# Working through nanobody edits against 4,5-DOPA dioxygenase extradiol

The target is bacterial 4,5-DOPA dioxygenase extradiol.

Target sequence: MKMPVLFIGHGSPMNIIEDNSYTHSLNELGKILPRPKAIVVVSAHWQTRGTYITAAELPPTIYDFYGFPEELYAAAYSCPGSPATAALVQTITKETVKCDWNRGLDHAAWAVLKHMYPHADIPVLELSLDRGKSPQQHYELGNQLAPLRQEGILIIGSGNIVHNLSRIDFSQLYGTVYPWAAETDGQMAAALVKRDHAGLVNYETFPNARLAVPTNEHYLPMLYAIALQTETDRLEFTCTDIQNGSISMRSFMISEN

Starting nanobody, numbered straight along the chain: EVQLVESGGGLVQPGGSLRLSCAASGSSIRRAAIAWYRQAPGKGRELVAGIISPTEFVYADSVKGRFTISRDNAKNTLYLQMNSLRPEDTAVYYCAFFMFSRKTSGFIEYWGQGTLVTVSS

The two are predicted to dock like this:
């Protein structure tokens, strides 16, 4: 009855075409989850002034990455949208959420969903990150989405809880992990296990937060996911990898037993 | 083969401005991850600014608010506008292109030869 909630560390666009433990975990999630009526992705790659939700009936594929092989730009994820779900989100939220009738899906959504739901037959929407909101206000908006779980809607936060492009090792996908990245990822994992939501909202107090989360757009989608965790839910990690020395792929599912 | 040629370096007084250019040939910059790096005497190369995606720009903390990276796809050229220059900005500046390779599971790096910027009173 109550739909699970996901946070997915979406990582590199190469995962669109990769066959690895991470992409296998996404495929397995698609098999074990109750089939959703629609999917709402809170995307690290869509920042706006004010909160927007996509309302296109046939959202186009956005290629929001550079430096990758041409075959990634030939890939597409042609799924329906859902203006009806957009209207529902507008109804249940206490603040104004505006529709964007033209925006498509960025890779934070379609790269993940290509593995979870390869038939592309489930309606998908994206919810933007309002640049004017504090982490607490993002958490509070996440709470307001709770009725969607009862309506058969899968909510996915798509980001990376440790993400610093100025410290990325472009020469190695896998290699030595920076100590500050591993330490911060572990501290955030511990906070997730303890359900320390206040600590996660106040992430700037983690010892290496300035290095791990220099800008918070990849972090904030996780706050939407945990905001939906109730006392009857449990949290399970579905991936714990770190890539490119510093990018946390940590992913989790929140569900009732 | 990809070739990168930097220009626009030189001697400038503190507080002055320079505009660096990086002309690319042998490949389009349209979908490349591109960046400016610098190397001061006795130090390693450090990232100055990068364009990683259509919407993702990175800047070193030491240059935020003073330097602006940009690109002109029609001219196949990357730029670095440097304002409010300081003596500590003295370095050889390199442009770089990065393309992911499945063979190495990492980015192939293309570097220019560098252009010297000297900020001195």
């Amino acid at each position: 009855m109550k739909m699970p909630v996901l946070f997915i560390g979406h990582g590199s666009p190469m995962n669109i075409i990769e066959d690895n433990s991470y992409t296998h975990s996404l495929n397995e999630l698609g098999k074990i989850l109750p089939r959703p009526k629609a999917i709402v992705v809170v995307s690290a790659h869509w920042q706006t002034r004010g909160t927007y939700i996509t309302a296109a009936e046939l959202p186009p594929t956005i290629y929001d990455f550079y430096g990758f092989p041409e075959e990634l730009y030939a890939a597409a994820y042609s799924c329906p949208g859902s203006p009806a779900t957009a209207a529902l989100v507008q109804t249940i939220t206490k603040e104004t959420v505006k529709c964007d009738w033209n925006r498509g899906l960025d890779h934070a959504a379609w790269a993940v969903l290509k593995h979870m739901y390869p038939h592309a037959d489930i309606p998908v929407l994206e919810l933007s990150l309002d640049r004017g909101k504090s982490p607490q206000q993002h958490y509070e908006l996440g709470n307001q989405l709770a009725p969607l779980r009862q309506e058969g809607i899968l909510i996915i936060g798509s980001g990376n809880i440790v993400h610093n492009l100025s410290r990325i090792d472009f020469s190695q996908l896998y290699g030595t992990v920076y100590p500050w990245a591993a330490e911060t990822d572990g501290q955030m994992a511990a906070a997730l296990v303890k359900r320390d939501h206040a600590g996660l909202v106040n992430y700037e107090t983690f010892p290496n937060a300035r290095l791990a989360v220099p800008t918070n757009e990849h972090y904030l989608p996780m706050l939407y996911a945990i905001a939906l965790q109730t006392e009857t839910d449990r949290l399970e990690f579905t991936c714990t990898d770190i890539q490119n020395g510093s990018i946390s792929m940590r992913s989790f599912m929140i569900s009732e037993n | 083969e990809v070739q990168l040629v930097e220009s626009g370096g030189g001697l400038v007084q503190p507080g002055g401005s320079l505009r660096l250019s990086c002309a690319a040939s042998g490949s389009s910059i349209r979908r490349a991850a591109i960046a400016w790096y610098r190397q001061a005497p006795g130090k390693g190369r450090e990232l100055v600014a990068g364009i990683i995606s259509p919407t993702e720009f990175v800047y070193a903390d030491s240059v935020k608010g003073r330097f602006t990276i940009s690109r002109d796809n029609a001219k196949n050229t990357l730029y670095l506008q440097m304002n409010s220059l300081r003596p500590e900005d003295t370095a050889v500046y390199y442009c770089a292109f990065f393309m992911f390779s499945r063979k190495t599971s990492g980015f192939i790096e293309y570097w220019g030869q560098g252009t010297l910027v000297t900020v001195s009173s």

Every structure and every binding outcome below is computed from models, and none of it has been tested at the bench.

## 1. Edits at Arg30, Arg31, Gly106 and Phe107

This mutant has tyrosine in place of Arg30, glutamine in place of Arg31, aspartate in place of Gly106 and tyrosine in place of Phe107. In the first binding loop, Arg30 only grazes the target's Tyr66. Its neighbor Arg31 does much more: it forms a salt bridge with the target's Glu70, lies against Tyr73 and pairs backbone to backbone with Gly67. In the third loop, Gly106 lightly touches the target's Phe170, Ser171 and Leu173, while Phe107 packs against Phe68 and Phe170 and shares a backbone hydrogen bond with Phe170.

If all four edits are made, the binder is predicted to bind the target worse, so the starting design remains the running best. The model gives no trustworthy placement for this mutant, so its new contacts can't be read. One plausible factor is that glutamine is neutral and can't keep the salt bridge to Glu70, but four edits at once leave the blame unassigned.

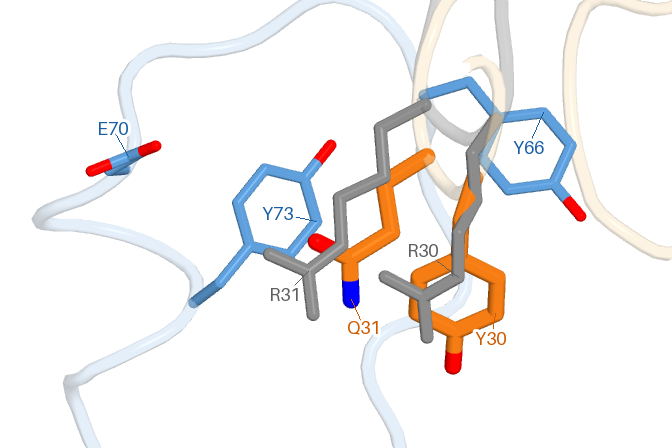
Close-up of glutamine in place of Arg31 and tyrosine in place of Arg30, with old side chains gray, new ones orange, and the target's Tyr66, Glu70 and Tyr73 blue. Here and below, any dashes link polar atoms that lie close in one sampled model; the text goes by what most predictions agree on, which may be fewer bonds.

## 2. Edits at Ile52, Phe98, Met99 and Phe107

Here the edits are tyrosine in place of Ile52, leucine in place of Phe98, arginine in place of Met99 and tryptophan in place of Phe107. Ile52, in the second loop, packs on the target's Leu165 and pairs through its backbone with Tyr66. Phe98 rests on Phe170, Met99 on Gly67, and Phe107 on Phe68 and Phe170, with its backbone bond to the latter.

Tyr52, Leu98, Arg99 and Trp107 together — predicted call: better. This mutant becomes the running best, and all four edits carry forward.

Tyr52 keeps the old contacts of Ile52 and adds the target's Phe170. Trp107 packs on Gly67, Phe68 and Phe170, though the backbone bond is no longer seen. Leu98 and Arg99 make only light contact with Gly67, and the unedited Phe100 picks up Pro69. The wider aromatic surface at 52 may help on this greasy patch, but the gain belongs to the set, not to any one edit.

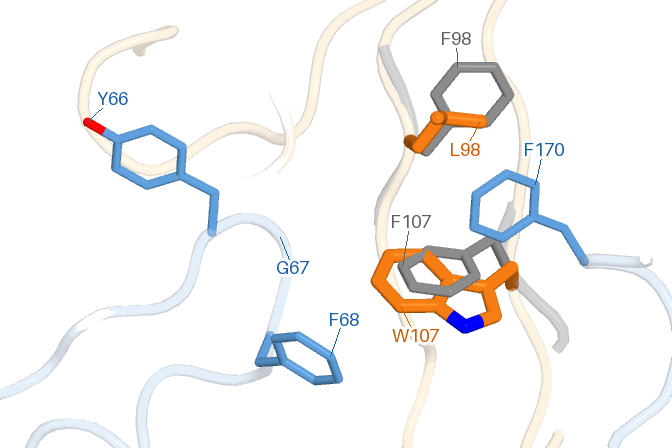
Close-up of tryptophan in place of Phe107 and leucine in place of Phe98, with the target's Tyr66, Gly67, Phe68 and Phe170.

## 3. Edit at Tyr52

This mutant has a single edit, asparagine in place of Tyr52. In the running best, Tyr52 packs on the target's Leu165 and Phe170 while its backbone pairs with Tyr66.

Against the running best, the Asn52 variant loses on predicted affinity, and Tyr52 stays.

The backbone pairing with Tyr66 survives, but the packing on Leu165 and Phe170 disappears. Asparagine is smaller and polar, so it is probably a poor substitute for an aromatic ring beside these two nonpolar residues. With only one edit in play, the loss can be pinned on this position.

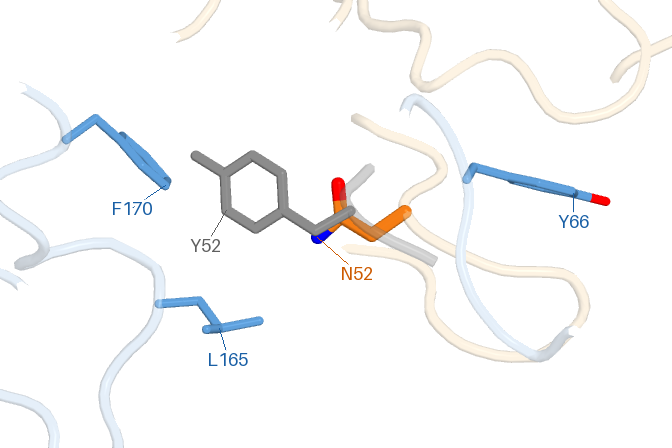
Close-up of asparagine in place of Tyr52, with the target's Tyr66, Leu165 and Phe170.

## 4. Edits at Arg31 and Leu98

The edits are tryptophan in place of Arg31 and isoleucine in place of Leu98. Arg31 still has its salt bridge with the target's Glu70, its packing on Tyr73 and its backbone pairing with Gly67. Leu98 merely brushes Gly67.

With Trp31 and Ile98, the binder holds the target less firmly in the model. Neither edit is kept.

Trp31 is hardly idle: it packs on the target's Tyr63, Tyr66 and Tyr73, keeps the pairing with Gly67, and its backbone adds a hydrogen bond to Tyr73. Ile98 touches Gly67 as lightly as leucine did, and Phe100 gains Phe170. What goes missing is the salt bridge, since tryptophan carries no charge. The likely reading is that the extra ring contacts don't repay that loss, though the edit at 98 was made alongside.

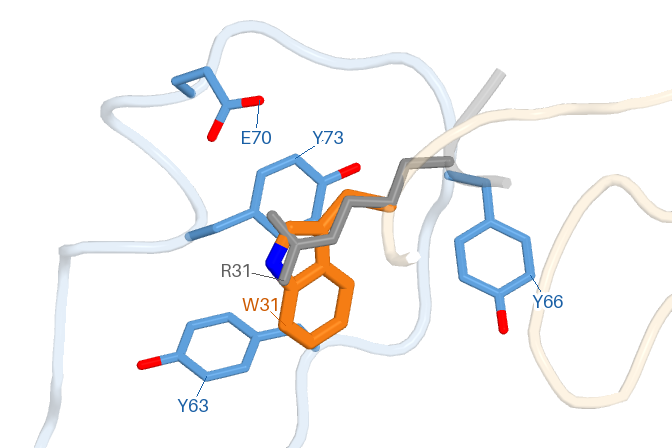
Close-up of tryptophan in place of Arg31, with the target's Tyr63, Tyr66, Glu70 and Tyr73.

## 5. Edit at Ser53

This one puts arginine in place of Ser53, in the second loop. The serine makes only slight contact with the target's Asp64, Phe65 and Tyr66.

With Arg53, the binder is predicted to bind the target less tightly, so Ser53 stays.

On paper the arginine looks busy: it hydrogen-bonds to the target's His45 and packs on His45 and Asp64. Meanwhile, the binder's Glu56 loses its packing on Leu165. That may be part of the cost, but the contacts don't really explain the result.

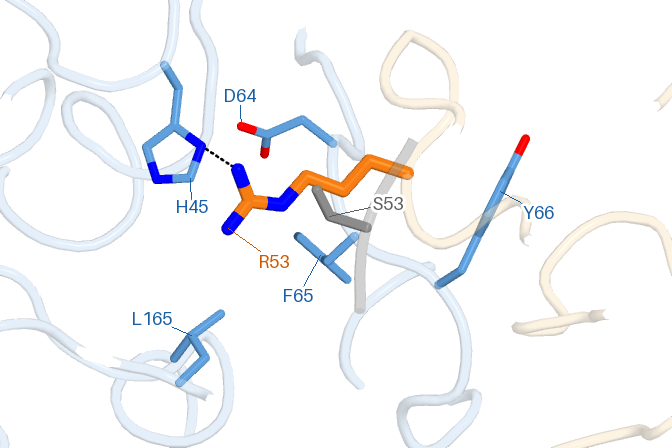
Close-up of arginine in place of Ser53, with the target's His45, Asp64, Phe65, Tyr66 and Leu165.

## 6. Edit at Ile51

The edit is leucine in place of Ile51, also in the second loop, where the isoleucine packs on the target's Tyr66.

If leucine goes in, the binder is predicted to bind the target about equally well. The running best keeps Ile51.

Leu51 touches Tyr66 more lightly. The two side chains are both nonpolar and the same size, which probably explains why so little changes.

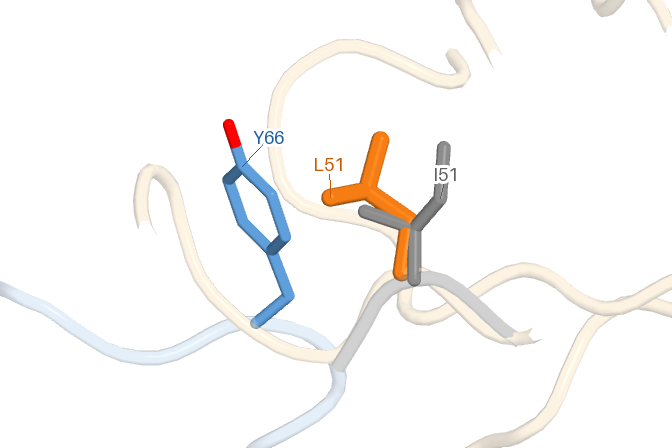
Close-up of leucine in place of Ile51, with the target's Tyr66.

## 7. Edits at Arg31, Tyr52, Pro54 and Arg102

This mutant combines leucine in place of Arg31, threonine in place of Tyr52, tyrosine in place of Pro54 and methionine in place of Arg102. Arg31 and Tyr52 have the contacts already described. Pro54 packs on the target's Asp64 and Tyr66. Arg102, in the third loop, packs on Ile17 and Pro69 and forms a salt bridge with Glu71.

Leu31, Thr52, Tyr54 and Met102 together — predicted call: far worse. None is carried forward.

The model can't settle on a pose, so there are no new contacts to lean on. Still, leucine and methionine are uncharged, so neither salt bridge, to Glu70 or to Glu71, can form. That probably contributes, but the shares can't be separated.

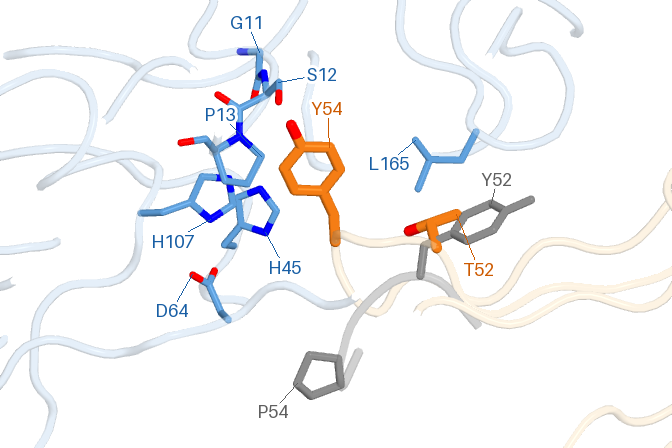
Close-up of tyrosine in place of Pro54 and threonine in place of Tyr52, laid onto the earlier design's pose, with target residues including His45, Asp64 and Leu165.

## 8. Edit at Trp107

Here phenylalanine stands in place of Trp107, which packs on the target's Gly67, Phe68 and Phe170.

Against the running best, the Phe107 variant roughly ties on predicted affinity. Trp107 stays in the running best.

Phe107 packs on the same three residues and regains the backbone hydrogen bond with Phe170. Either aromatic ring seems to suit this nonpolar spot, so tryptophan's extra size is apparently not essential.

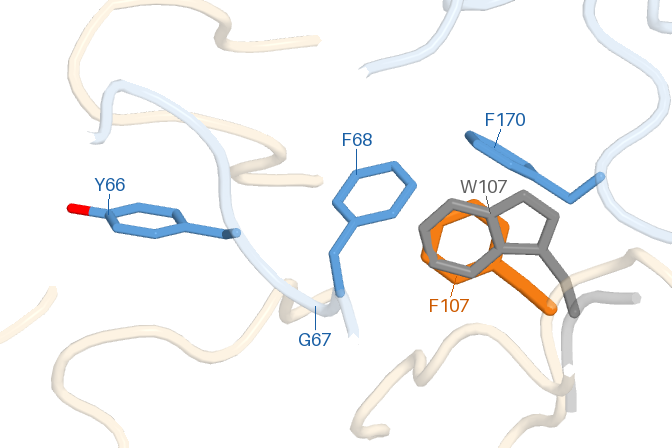
Close-up of phenylalanine in place of Trp107, with the target's Tyr66, Gly67, Phe68 and Phe170.

## 9. Edits at Arg31, Tyr52, Leu98 and Phe100

The edits are lysine in place of Arg31, tryptophan in place of Tyr52, serine in place of Leu98 and histidine in place of Phe100. Arg31, Tyr52 and Leu98 keep their earlier roles. Phe100 packs on the target's Met14, Phe68 and Pro69 and pairs through its backbone with Gly67.

With these four edits, the binder holds the target far less firmly in the model, and the running best is unchanged.

Again the predicted placement is too uncertain to read. Lysine keeps the positive charge and tryptophan keeps an aromatic ring, so the more polar histidine, set among nonpolar residues, is a reasonable suspect. It remains only a suspect.

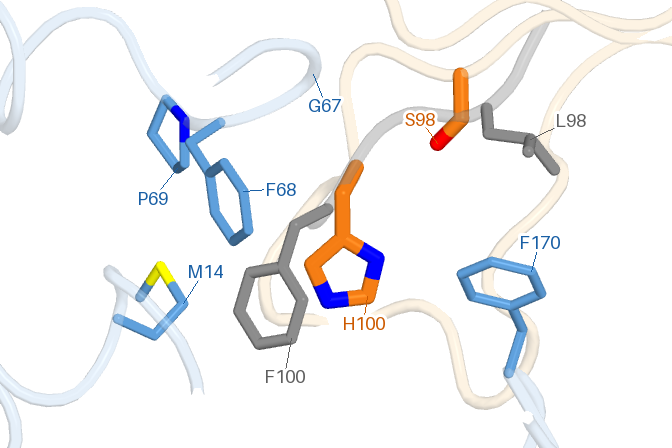
Close-up of histidine in place of Phe100 and serine in place of Leu98, laid onto the earlier design's pose, with the target's Met14, Gly67, Phe68, Pro69 and Phe170.

## 10. Edits at Ile34 and Gly106

This mutant has leucine in place of Ile34 and serine in place of Gly106. In the running best, neither residue has a lasting contact with the target.

With Leu34 and Ser106, the binder is predicted to bind the target more tightly. Both edits carry forward in a new running best.

Leu34 still doesn't reach the target, while Ser106 lightly touches Phe170 and Ser171. Contacts this slim don't account for the gain, and the pair can't be split.

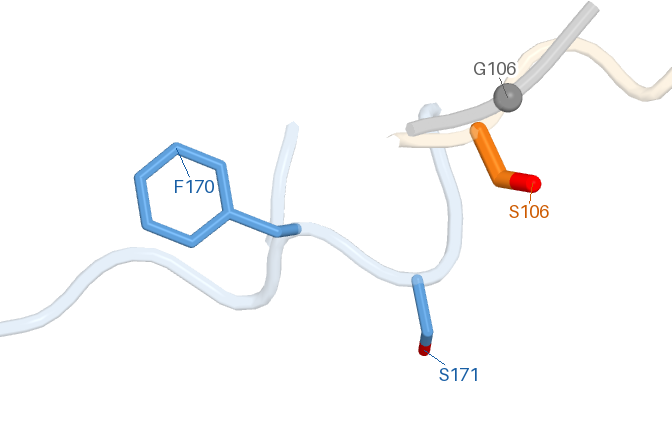
Close-up of serine in place of Gly106, with the target's Phe170 and Ser171.

## 11. Edits at Arg30 and Ser105

The edits are lysine in place of Arg30 and asparagine in place of Ser105. Arg30 grazes the target's Tyr66, and Ser105 grazes Ser171.

If both are made, the binder is predicted to bind the target about equally well, and the running best stands.

Both new residues make the same light touches as the old ones, though the binder's Val58 loses its packing on Ser166. Lysine keeps arginine's positive charge and asparagine stays polar, so a small effect is unsurprising.

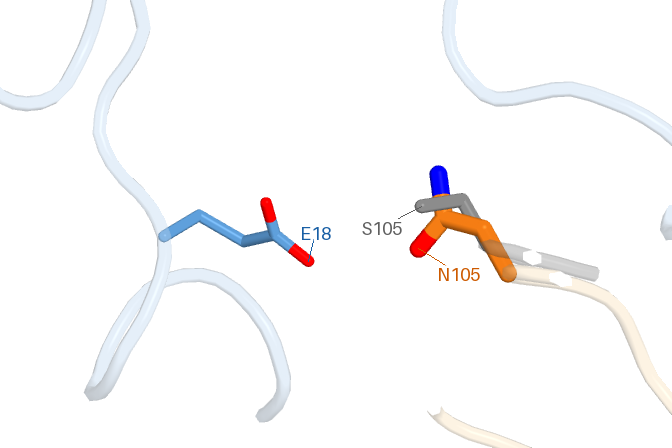
Close-up of asparagine in place of Ser105, with the target's Glu18.

## 12. Edits at Tyr52, Pro54, Arg99 and Ser106

Here we have serine in place of Tyr52, phenylalanine in place of Pro54, glutamine in place of Arg99 and tyrosine in place of Ser106. Tyr52 now packs on the target's Leu165 alone, with its backbone still paired to Tyr66. Pro54 packs on Asp64 and Tyr66, Arg99 brushes Gly67, and Ser106 brushes Phe170 and Ser171.

Ser52, Phe54, Gln99 and Tyr106 together — predicted call: far worse. All four are dropped.

No reliable pose comes out, so the new contacts are unknown. Serine is probably too small to replace tyrosine's packing on Leu165, in line with the asparagine result, but the other three edits may matter too.

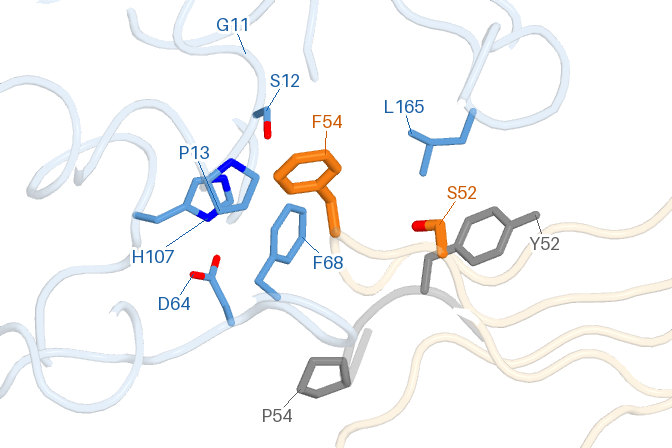
Close-up of phenylalanine in place of Pro54 and serine in place of Tyr52, laid onto the earlier design's pose, with target residues including Asp64, Phe68 and Leu165.

## 13. Edit at Glu109

This is a single edit, isoleucine in place of Glu109, near the end of the third loop. The glutamate has no lasting contact with the target.

Against the running best, the Ile109 variant wins on predicted affinity, so it takes over as the running best.

Ile109 doesn't touch the target either. The visible change is at the binder's Leu98, which now packs on Phe170. The benefit may therefore be indirect, but the contacts don't show how.

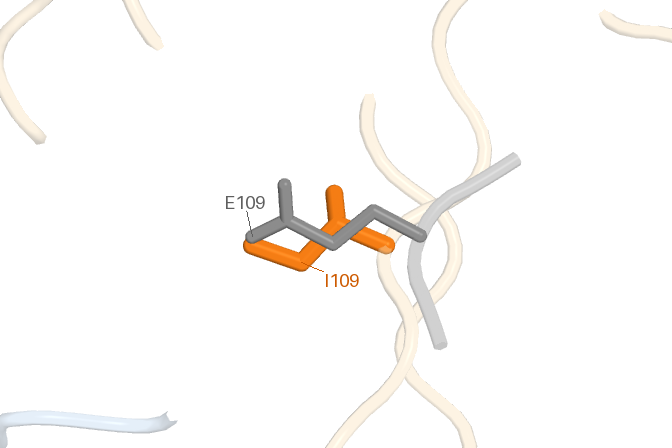
Close-up of isoleucine in place of Glu109, with no target residue close enough to be drawn.

## 14. Edit at Arg30

The last mutant has lysine in place of Arg30, this time alone. Arg30 still only grazes the target's Tyr66.

With Lys30, the binder holds the target about as firmly in the model, and Arg30 stays.

Lysine makes the same light contact and carries the same charge, which likely explains the tie.

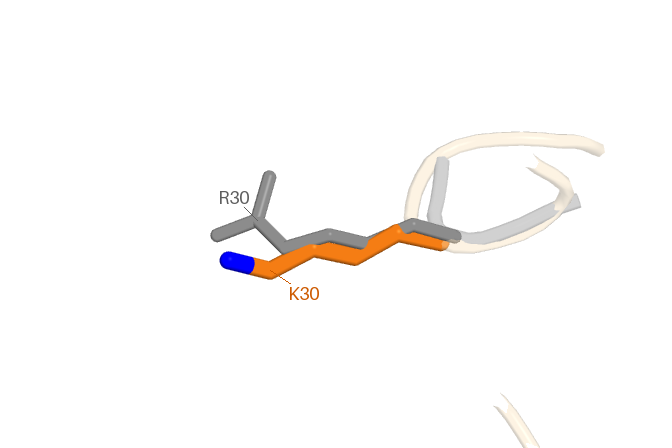
Close-up of lysine in place of Arg30, with no target residue close enough to be drawn.

## Where the design ends up

The overall best is the mutant with isoleucine at 109, which also carries Leu34, Tyr52, Leu98, Arg99, Ser106 and Trp107. It is predicted to bind far better than the starting design, with moderate confidence in the modeled interface.

Final sequence: EVQLVESGGGLVQPGGSLRLSCAASGSSIRRAALAWYRQAPGKGRELVAGIYSPTEFVYADSVKGRFTISRDNAKNTLYLQMNSLRPEDTAVYYCAFLRFSRKTSSWIIYWGQGTLVTVSS

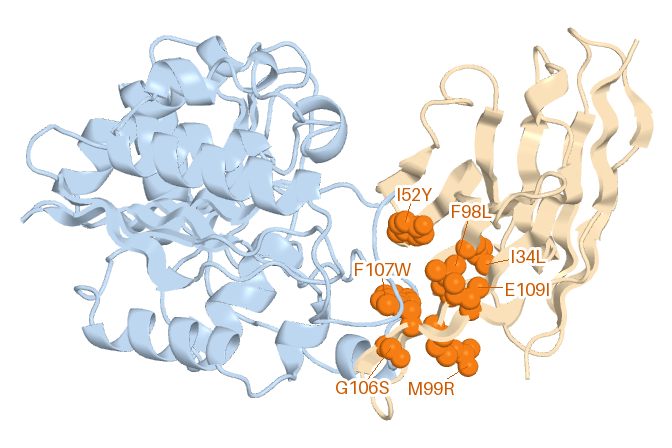
The whole final complex, with the target pale blue, the binder pale orange, and the side chains that differ from the start shown as orange spheres.

## What this target wants from a binder

The predictions favor a mostly nonpolar, partly aromatic surface flanked by two positive charges. At 52, tyrosine is the best supported choice: asparagine loses on its own, and serine and threonine appear only in mutants that fare far worse. Tryptophan there is unresolved. At 107, phenylalanine and tryptophan serve about equally well against the target's Phe68 and Phe170. Phe100 fills a nonpolar site by Met14, Phe68 and Pro69, and the one mutant that replaces it does far worse, in company with other edits.

Arg31 and Arg102 face the target's Glu70 and Glu71, and the predictions favor keeping both. Every mutant that changes either one loses, though always with other edits present. Position 51 accepts isoleucine or leucine, and position 30 accepts arginine or lysine.

Avoid small polar side chains at 52, and don't count on new contacts alone: Arg53 gains several and is still predicted to bind worse. Serine at 106 and isoleucine at 109 are worth keeping, even though the contacts don't explain why, and the serine's share is uncertain because it arrived with Leu34.